Student: What surface does this minibinder cover on its target, a phage integrase SAM-like domain-containing protein from Vibrio?

Target: MKIRPQETIREAIDKNVDFRKHTVAPSTLRADKSKAQKLKAYLPNRPVGEFTHSDIHDIVNKLHRRYKNKTINEYLSILRAVFKRAKRDGVIEIDPMEGIDNLSVVNLEPMPFEKSEIKKCTIHL

Starting binder: MSFKNLSKEEKQEIKDMIKKRMIALLGGMTDEKTINLMVNSIMDDLDESKEDVKSKKFKRRIDKLISDFQIIVEEANQ

In silico complex, binder last:
Amino acid sequence: MKIRPQETIREAIDKNVDFRKHTVAPSTLRADKSKAQKLKAYLPNRPVGEFTHSDIHDIVNKLHRRYKNKTINEYLSILRAVFKRAKRDGVIEIDPMEGIDNLSVVNLEPMPFEKSEIKKCTIHL
Amino acid sequence: MSFKNLSKEEKQEIKDMIKKRMIALLGGMTDEKTINLMVNSIMDDLDESKEDVKSKKFKRRIDKLISDFQIIVEEANQ
Repeated sequence: MKIRPQETIREAIDKNVDFRKHTVAPSTLRADKSKAQKLKAYLPNRPVGEFTHSDIHDIVNKLHRRYKNKTINEYLSILRAVFKRAKRDGVIEIDPMEGIDNLSVVNLEPMPFEKSEIKKCTIHL
Repeated sequence: MSFKNLSKEEKQEIKDMIKKRMIALLGGMTDEKTINLMVNSIMDDLDESKEDVKSKKFKRRIDKLISDFQIIVEEANQ
């Protein structure tokens, strides 16, 4: 924990939440801690320098099992802050988040009935 | 009655059941700290849910969350 190459992704996320404790209300901090706990459950606990661009895509795919794109973008925001700090602090040279855009907030509203009807027919007819 | 409105004892019983299942499924593949994070994530999800704890939907929600974490751990061990 005093040697930067050994700081894990979970430790870095906890630091991000801890930095905020002096600037946000207690209820916001509780929400931030809950979000951090949820994100940490989806990550291998590896040193921040071991994460590649491909690893970030794998994490997003795992989050898709439960979360919509809007929520996943909130987790990406946490990861961006973690890796930006790690690069600024010299822990990493290459930010694995570079070139990863936020996911579209996909419009799931059906086209005027045609697409919705097709999905209903193909699922259980 | 939603999970949020259960007594502390009732919530602990469900948590213990979930943790026992997670240990049985994942105990040889990951450490206890990781299992605790996953169990706590499941408990947070249940607190946010409005599903009736006696419903089949509630049981399926627990099963799905456990299964999703099992897949994640199995893939990490590949």

Tutor: A largely basic, helical patch. Binder helix 2 meets target R10, S34, Q37, K38, K40 and R66, while helix 3 lies across target A41, Y42, K62, R65 and R66. Every structure and outcome here is computed, with nothing made or measured.

Student: What does M38F/I72V do to the binder?

Tutor: It ranks worse. Binder M38 grazes target A41, and I72 rests against target Y42 and K62. One side chain grows and the other shrinks, but the variant cannot be placed reliably, leaving the cause unclear.

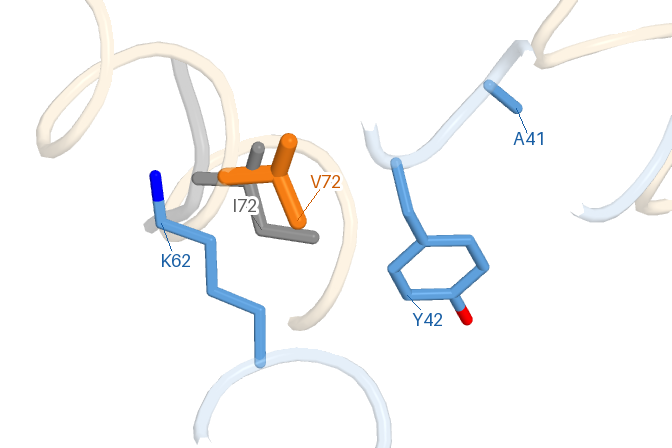
I72V overlaid on the earlier pose near target A41, Y42 and K62, with the old side chain gray, the new orange and target residues blue. Only one of the repeated predictions is pictured each time, with dashes for its possible hydrogen bonds; only those that persist from model to model count as bonds in the text.

Student: And D45N/I72V/E75V?

Tutor: That is a predicted loss, with no dependable pose. Neutral asparagine cannot keep binder D45's salt bridge to target R66, and valine removes an acid near target K62 and R65. Losing negative charge may hurt here, though I72 changes too.

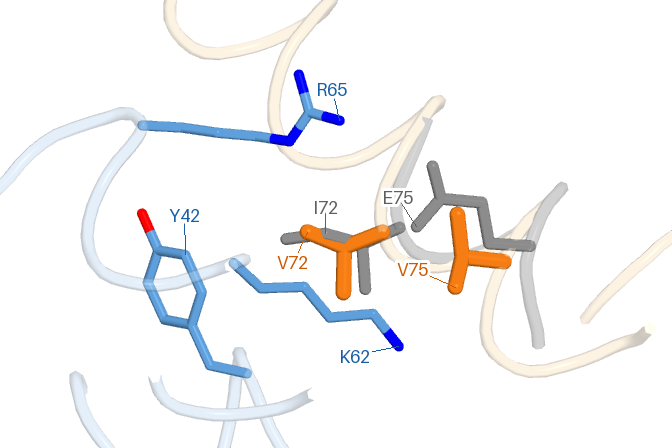
I72V and E75V overlaid on the earlier pose near target Y42, K62 and R65.

Student: What about L37I/D45A/D68M?

Tutor: The modelled interaction gets weaker, and its geometry is uncertain. The edits remove acids beside target R66 and R65 and reshape the leucine touching target R10 and K40. Their effects cannot be separated.

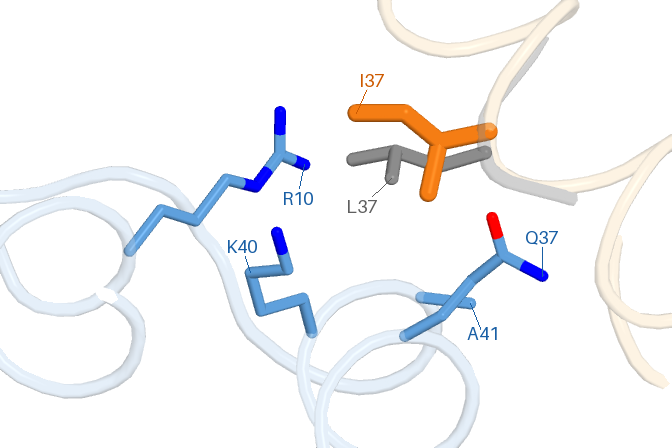
L37I overlaid on the earlier pose near target R10, Q37, K40 and A41.

Student: How does S41D/I72V fare?

Tutor: It gives a large predicted gain and becomes the current lead. Serine hydrogen-bonds to target R66. In a shifted pose, aspartate forms a salt bridge with target K38, a backbone hydrogen bond with R66 and a hydrogen bond with Y67. Valine keeps target Y42 but loses K62. An acid among basic residues is the plausible cause, though this pair cannot prove it.

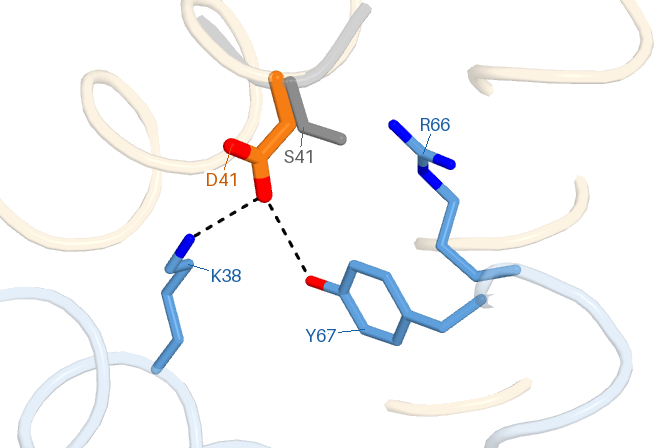
S41D near target K38, R66 and Y67, with the old binder overlaid on the new pose.

Student: What happens with D68P/I71V?

Tutor: It ranks far worse, without a trustworthy pose. In the current lead, binder D68 forms a salt bridge with target R65, which I71 also touches. Proline removes the charge and may distort helix 3, while valine shortens the neighbouring contact.

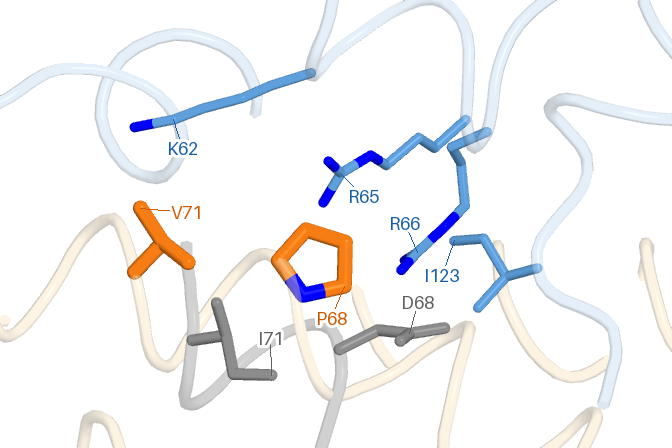
D68P and I71V near target K62, R65 and R66.

Student: And A76W?

Tutor: This is expected to be a stronger binder, so it is carried forward. Alanine touches target Y42 and L43. Tryptophan keeps both, reaches P44 and adds a backbone hydrogen bond with R46. Its broad ring probably covers more of that loop, although the pose also shifts, returning binder T34 to target R10.

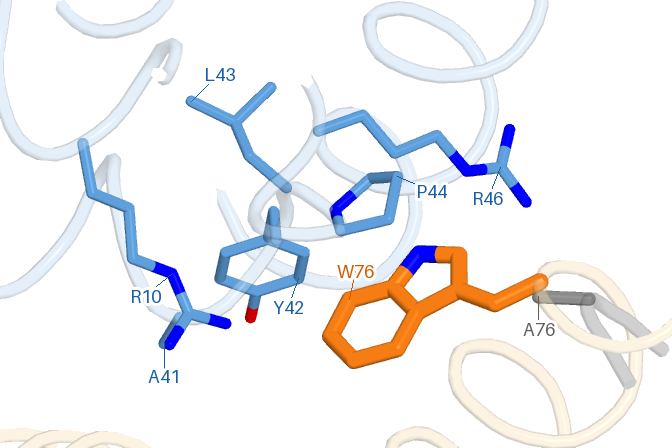
A76W near target Y42, L43, P44 and R46, with the old binder overlaid on the new pose.

Student: What comes of I71E/W76L?

Tutor: A large predicted loss. Glutamate turns a faint contact into a salt bridge with target R65, but leucine gives up target Y42, L43 and R46, touching P44 and K62 instead. Binder E75 also loses its bridge to K62. The new charge pair apparently cannot compensate.

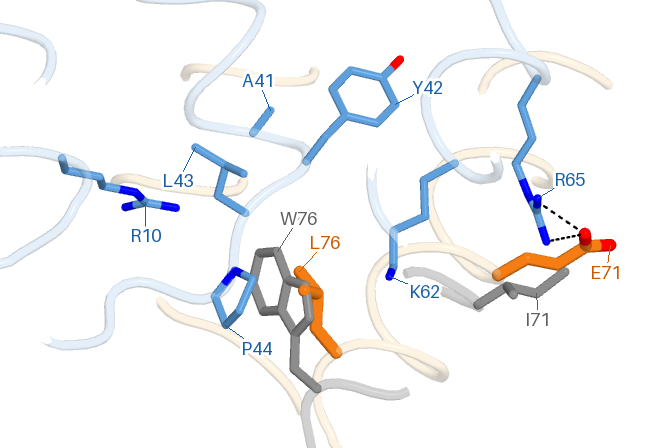
I71E and W76L near target Y42, L43, P44, K62 and R65.

Student: How about L37V/D41Q/W76Y?

Tutor: The modelled interaction gets much weaker, and no reliable placement emerges. The edits shorten the side chain against target R10, K40 and A41, neutralize the acid now paired with R66, and shrink the ring beside P44. Any could contribute.

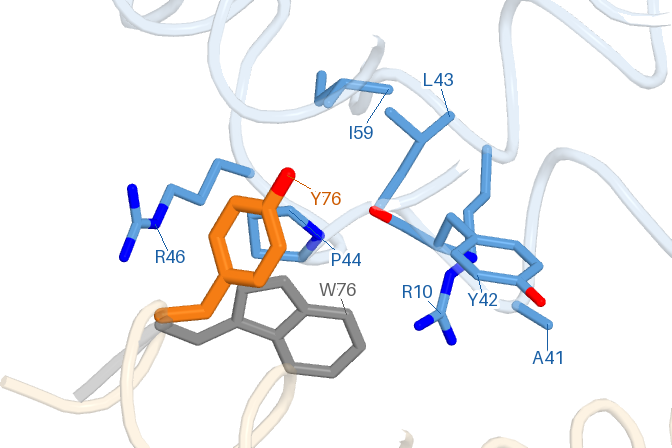
W76Y overlaid on the earlier pose near target Y42, L43, P44 and R46.

Student: And D41Q alone?

Tutor: It ranks far worse. Glutamine keeps the hydrogen bond to target Y67 and touches K38, but loses the salt bridge and backbone hydrogen bond with R66. Binder D44's bridge to K38 goes too. This isolates position 41, suggesting that aspartate's charge, short reach or both matter.

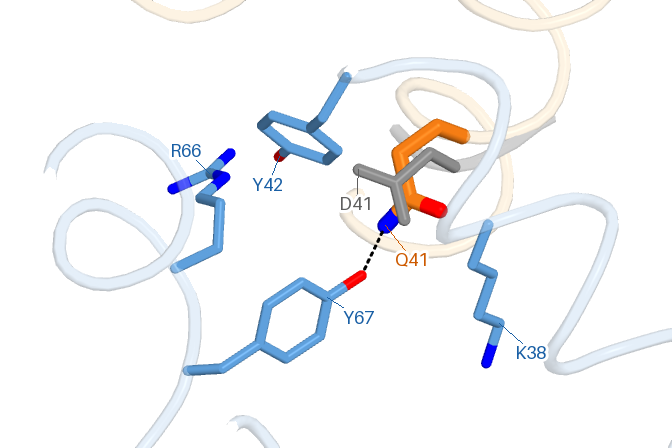
D41Q near target K38, Y42, R66 and Y67.

Student: What does V72F do?

Tutor: The modelled interaction gets stronger, making this the current lead. Valine now touches target Y42 and K62, and phenylalanine adds R65. The larger nonpolar surface probably fits better against tyrosine and the carbon stems of those basic side chains.

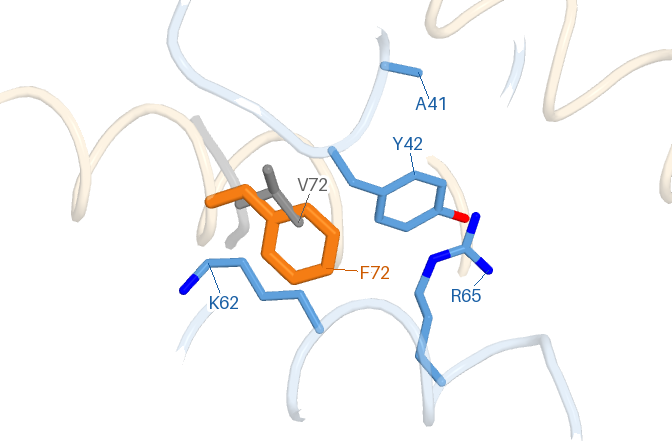
V72F near target A41, Y42, K62 and R65.

Student: And D44N/F69W?

Tutor: That is expected to be a much weaker binder, with its pose unresolved. Binder D44 lies against target K38, and F69 against target A41, Y42 and R65. Lost charge or a crowded ring could be responsible.

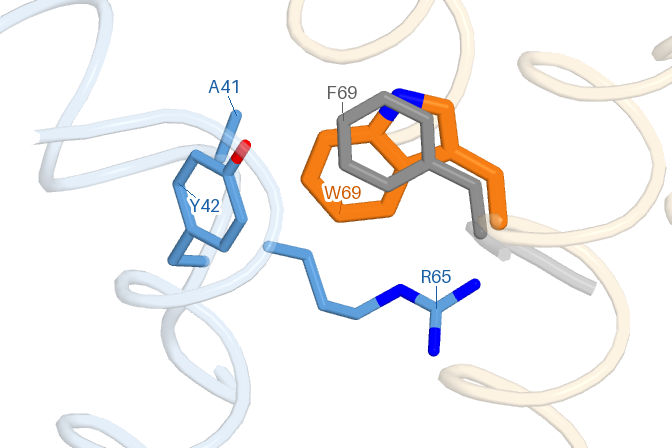
F69W near target A41, Y42 and R65.

Student: Where does D41S/F69W/W76A land?

Tutor: It ranks far worse, and the pose shifts. Serine only brushes target Q37 and K38, giving up aspartate's current salt bridges to R65 and R66 and hydrogen bonds to Y42 and Y67. Binder W69 keeps target A41 and Y42 but loses R65, and A76 leaves the loop. The blame may be shared.

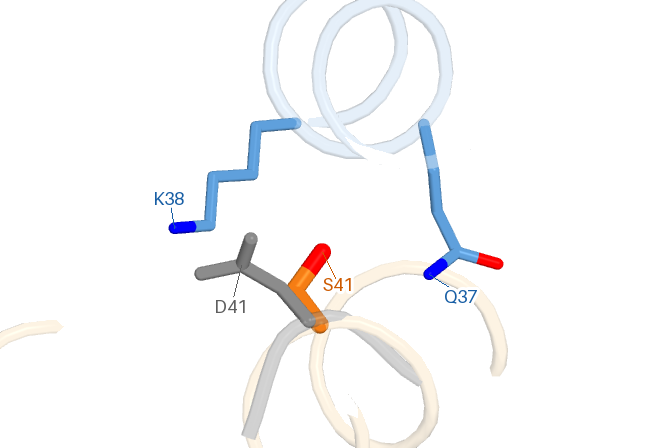
D41S near target Q37 and K38, with the old binder overlaid on the new pose.

Student: And W76A by itself?

Tutor: It is a predicted loss. Alanine retains target Y42 and L43 but loses P44 and R46, and binder helix 2 slips away from target R10 and K40. This supports the value of tryptophan's reach in the current lead.

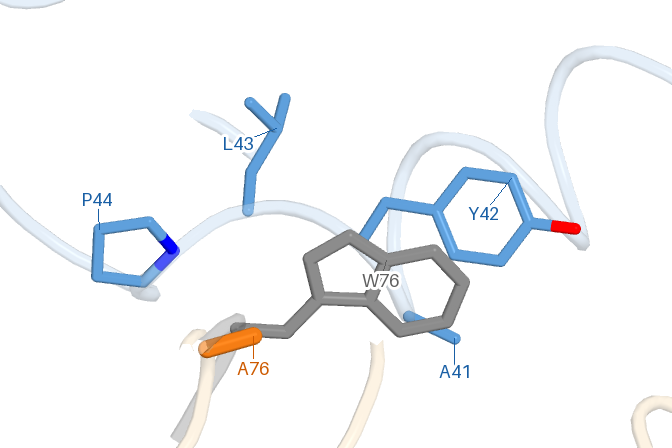
W76A near target A41, Y42, L43 and P44, with the old binder overlaid on the new pose.

Student: What about L37M/D41E?

Tutor: The modelled interaction weakens sharply. Methionine keeps most of leucine's contacts, losing target Q37. Glutamate keeps the hydrogen bond to target Y67 but pairs with K38 instead of R65 and R66. Charge alone may be insufficient at binder position 41, though the second edit clouds that inference.

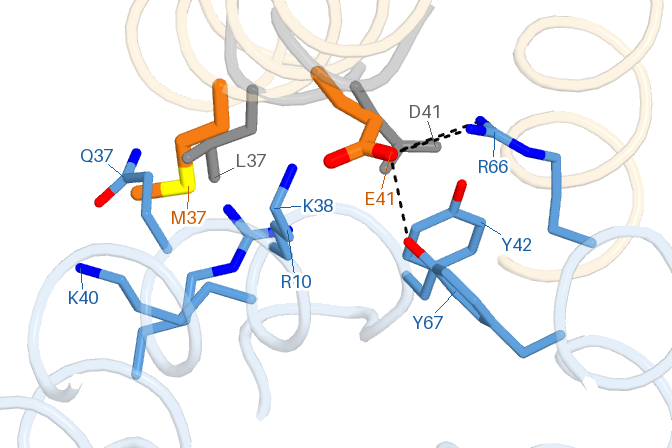
L37M and D41E near target R10, Q37, K38, K40, R66 and Y67.

Student: How does F69H/F72I/W76A compare?

Tutor: It ranks better and becomes the current lead. Phenylalanine at binder position 69 only rests against target A41, Y42 and R65, whereas histidine hydrogen-bonds to Y42 and R66. Isoleucine keeps target Y42 and K62 and trades R65 for L63. Alanine gives up P44 and R46 as the pose shifts. Since W76A alone is a predicted loss, the other edits presumably offset it or change what fits there.

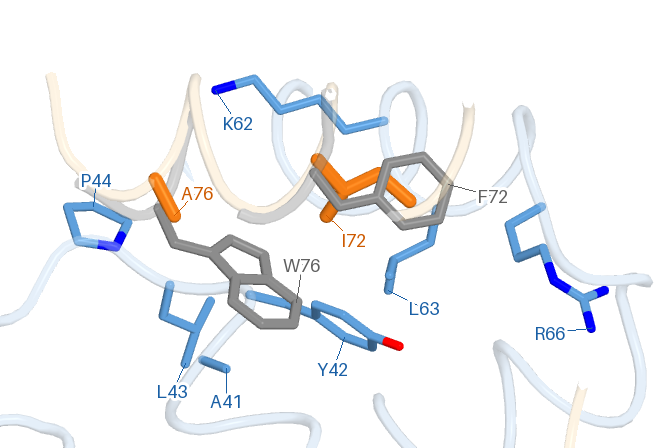
F72I and W76A near target Y42, L43, P44, K62 and L63, with the old binder overlaid on the new pose.

Student: And M38D?

Tutor: A large predicted loss, with no credible pose. Binder M38 now lies against target K38 and Y42. Aspartate loses that nonpolar reach and may be costly to bury, even beside a lysine.

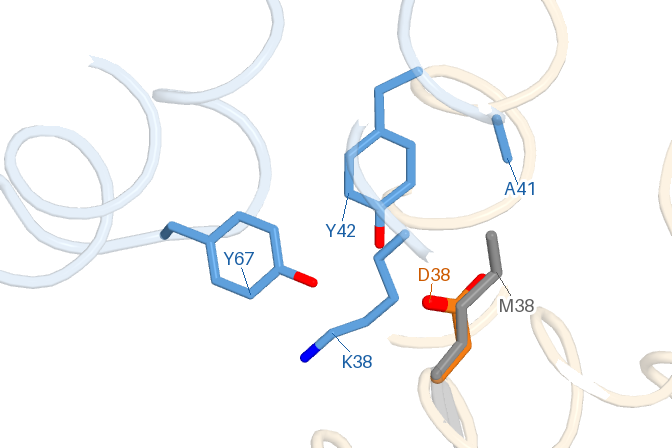
M38D overlaid on the earlier pose near target K38, A41, Y42 and Y67.

Student: Which design is best overall?

Tutor: The one reached through F69H/F72I/W76A. It ranks far better than the start, and its predicted interface is confident. Positions 72 and 76 have reverted, so only S41D and F69H remain.

Final binder: MSFKNLSKEEKQEIKDMIKKRMIALLGGMTDEKTINLMVNDIMDDLDESKEDVKSKKFKRRIDKLISDHQIIVEEANQ

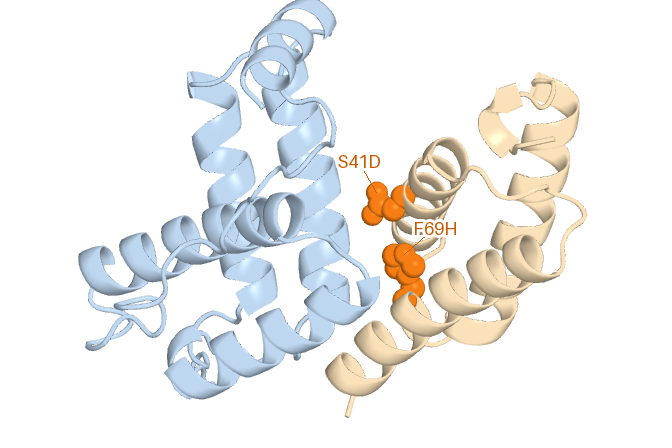
The final complex, with the target pale blue, the binder pale orange and side chains differing from the start as orange spheres.

Student: So what does this target want from a binder?

Tutor: The predictions favor a short acid at binder position 41, among target K38, R66 and Y67, and a hydrogen-bonding histidine at 69, facing target Y42 and R66. Binder D45 and E75 supply salt bridges to target R66 and K62, with D68 beside R65.

They also favor nonpolar side chains: binder L37 against target S34, Q37 and K38, and M38, I72 and V73 around target Y42. Tryptophan at 76 is favored over alanine alongside F69, but is untested with H69.

Avoid glutamine at binder position 41 and aspartate at 38. On less direct evidence from combined edits, avoid serine or glutamate at 41, tryptophan at 69, proline at 68 and removing acids that face the basic patch.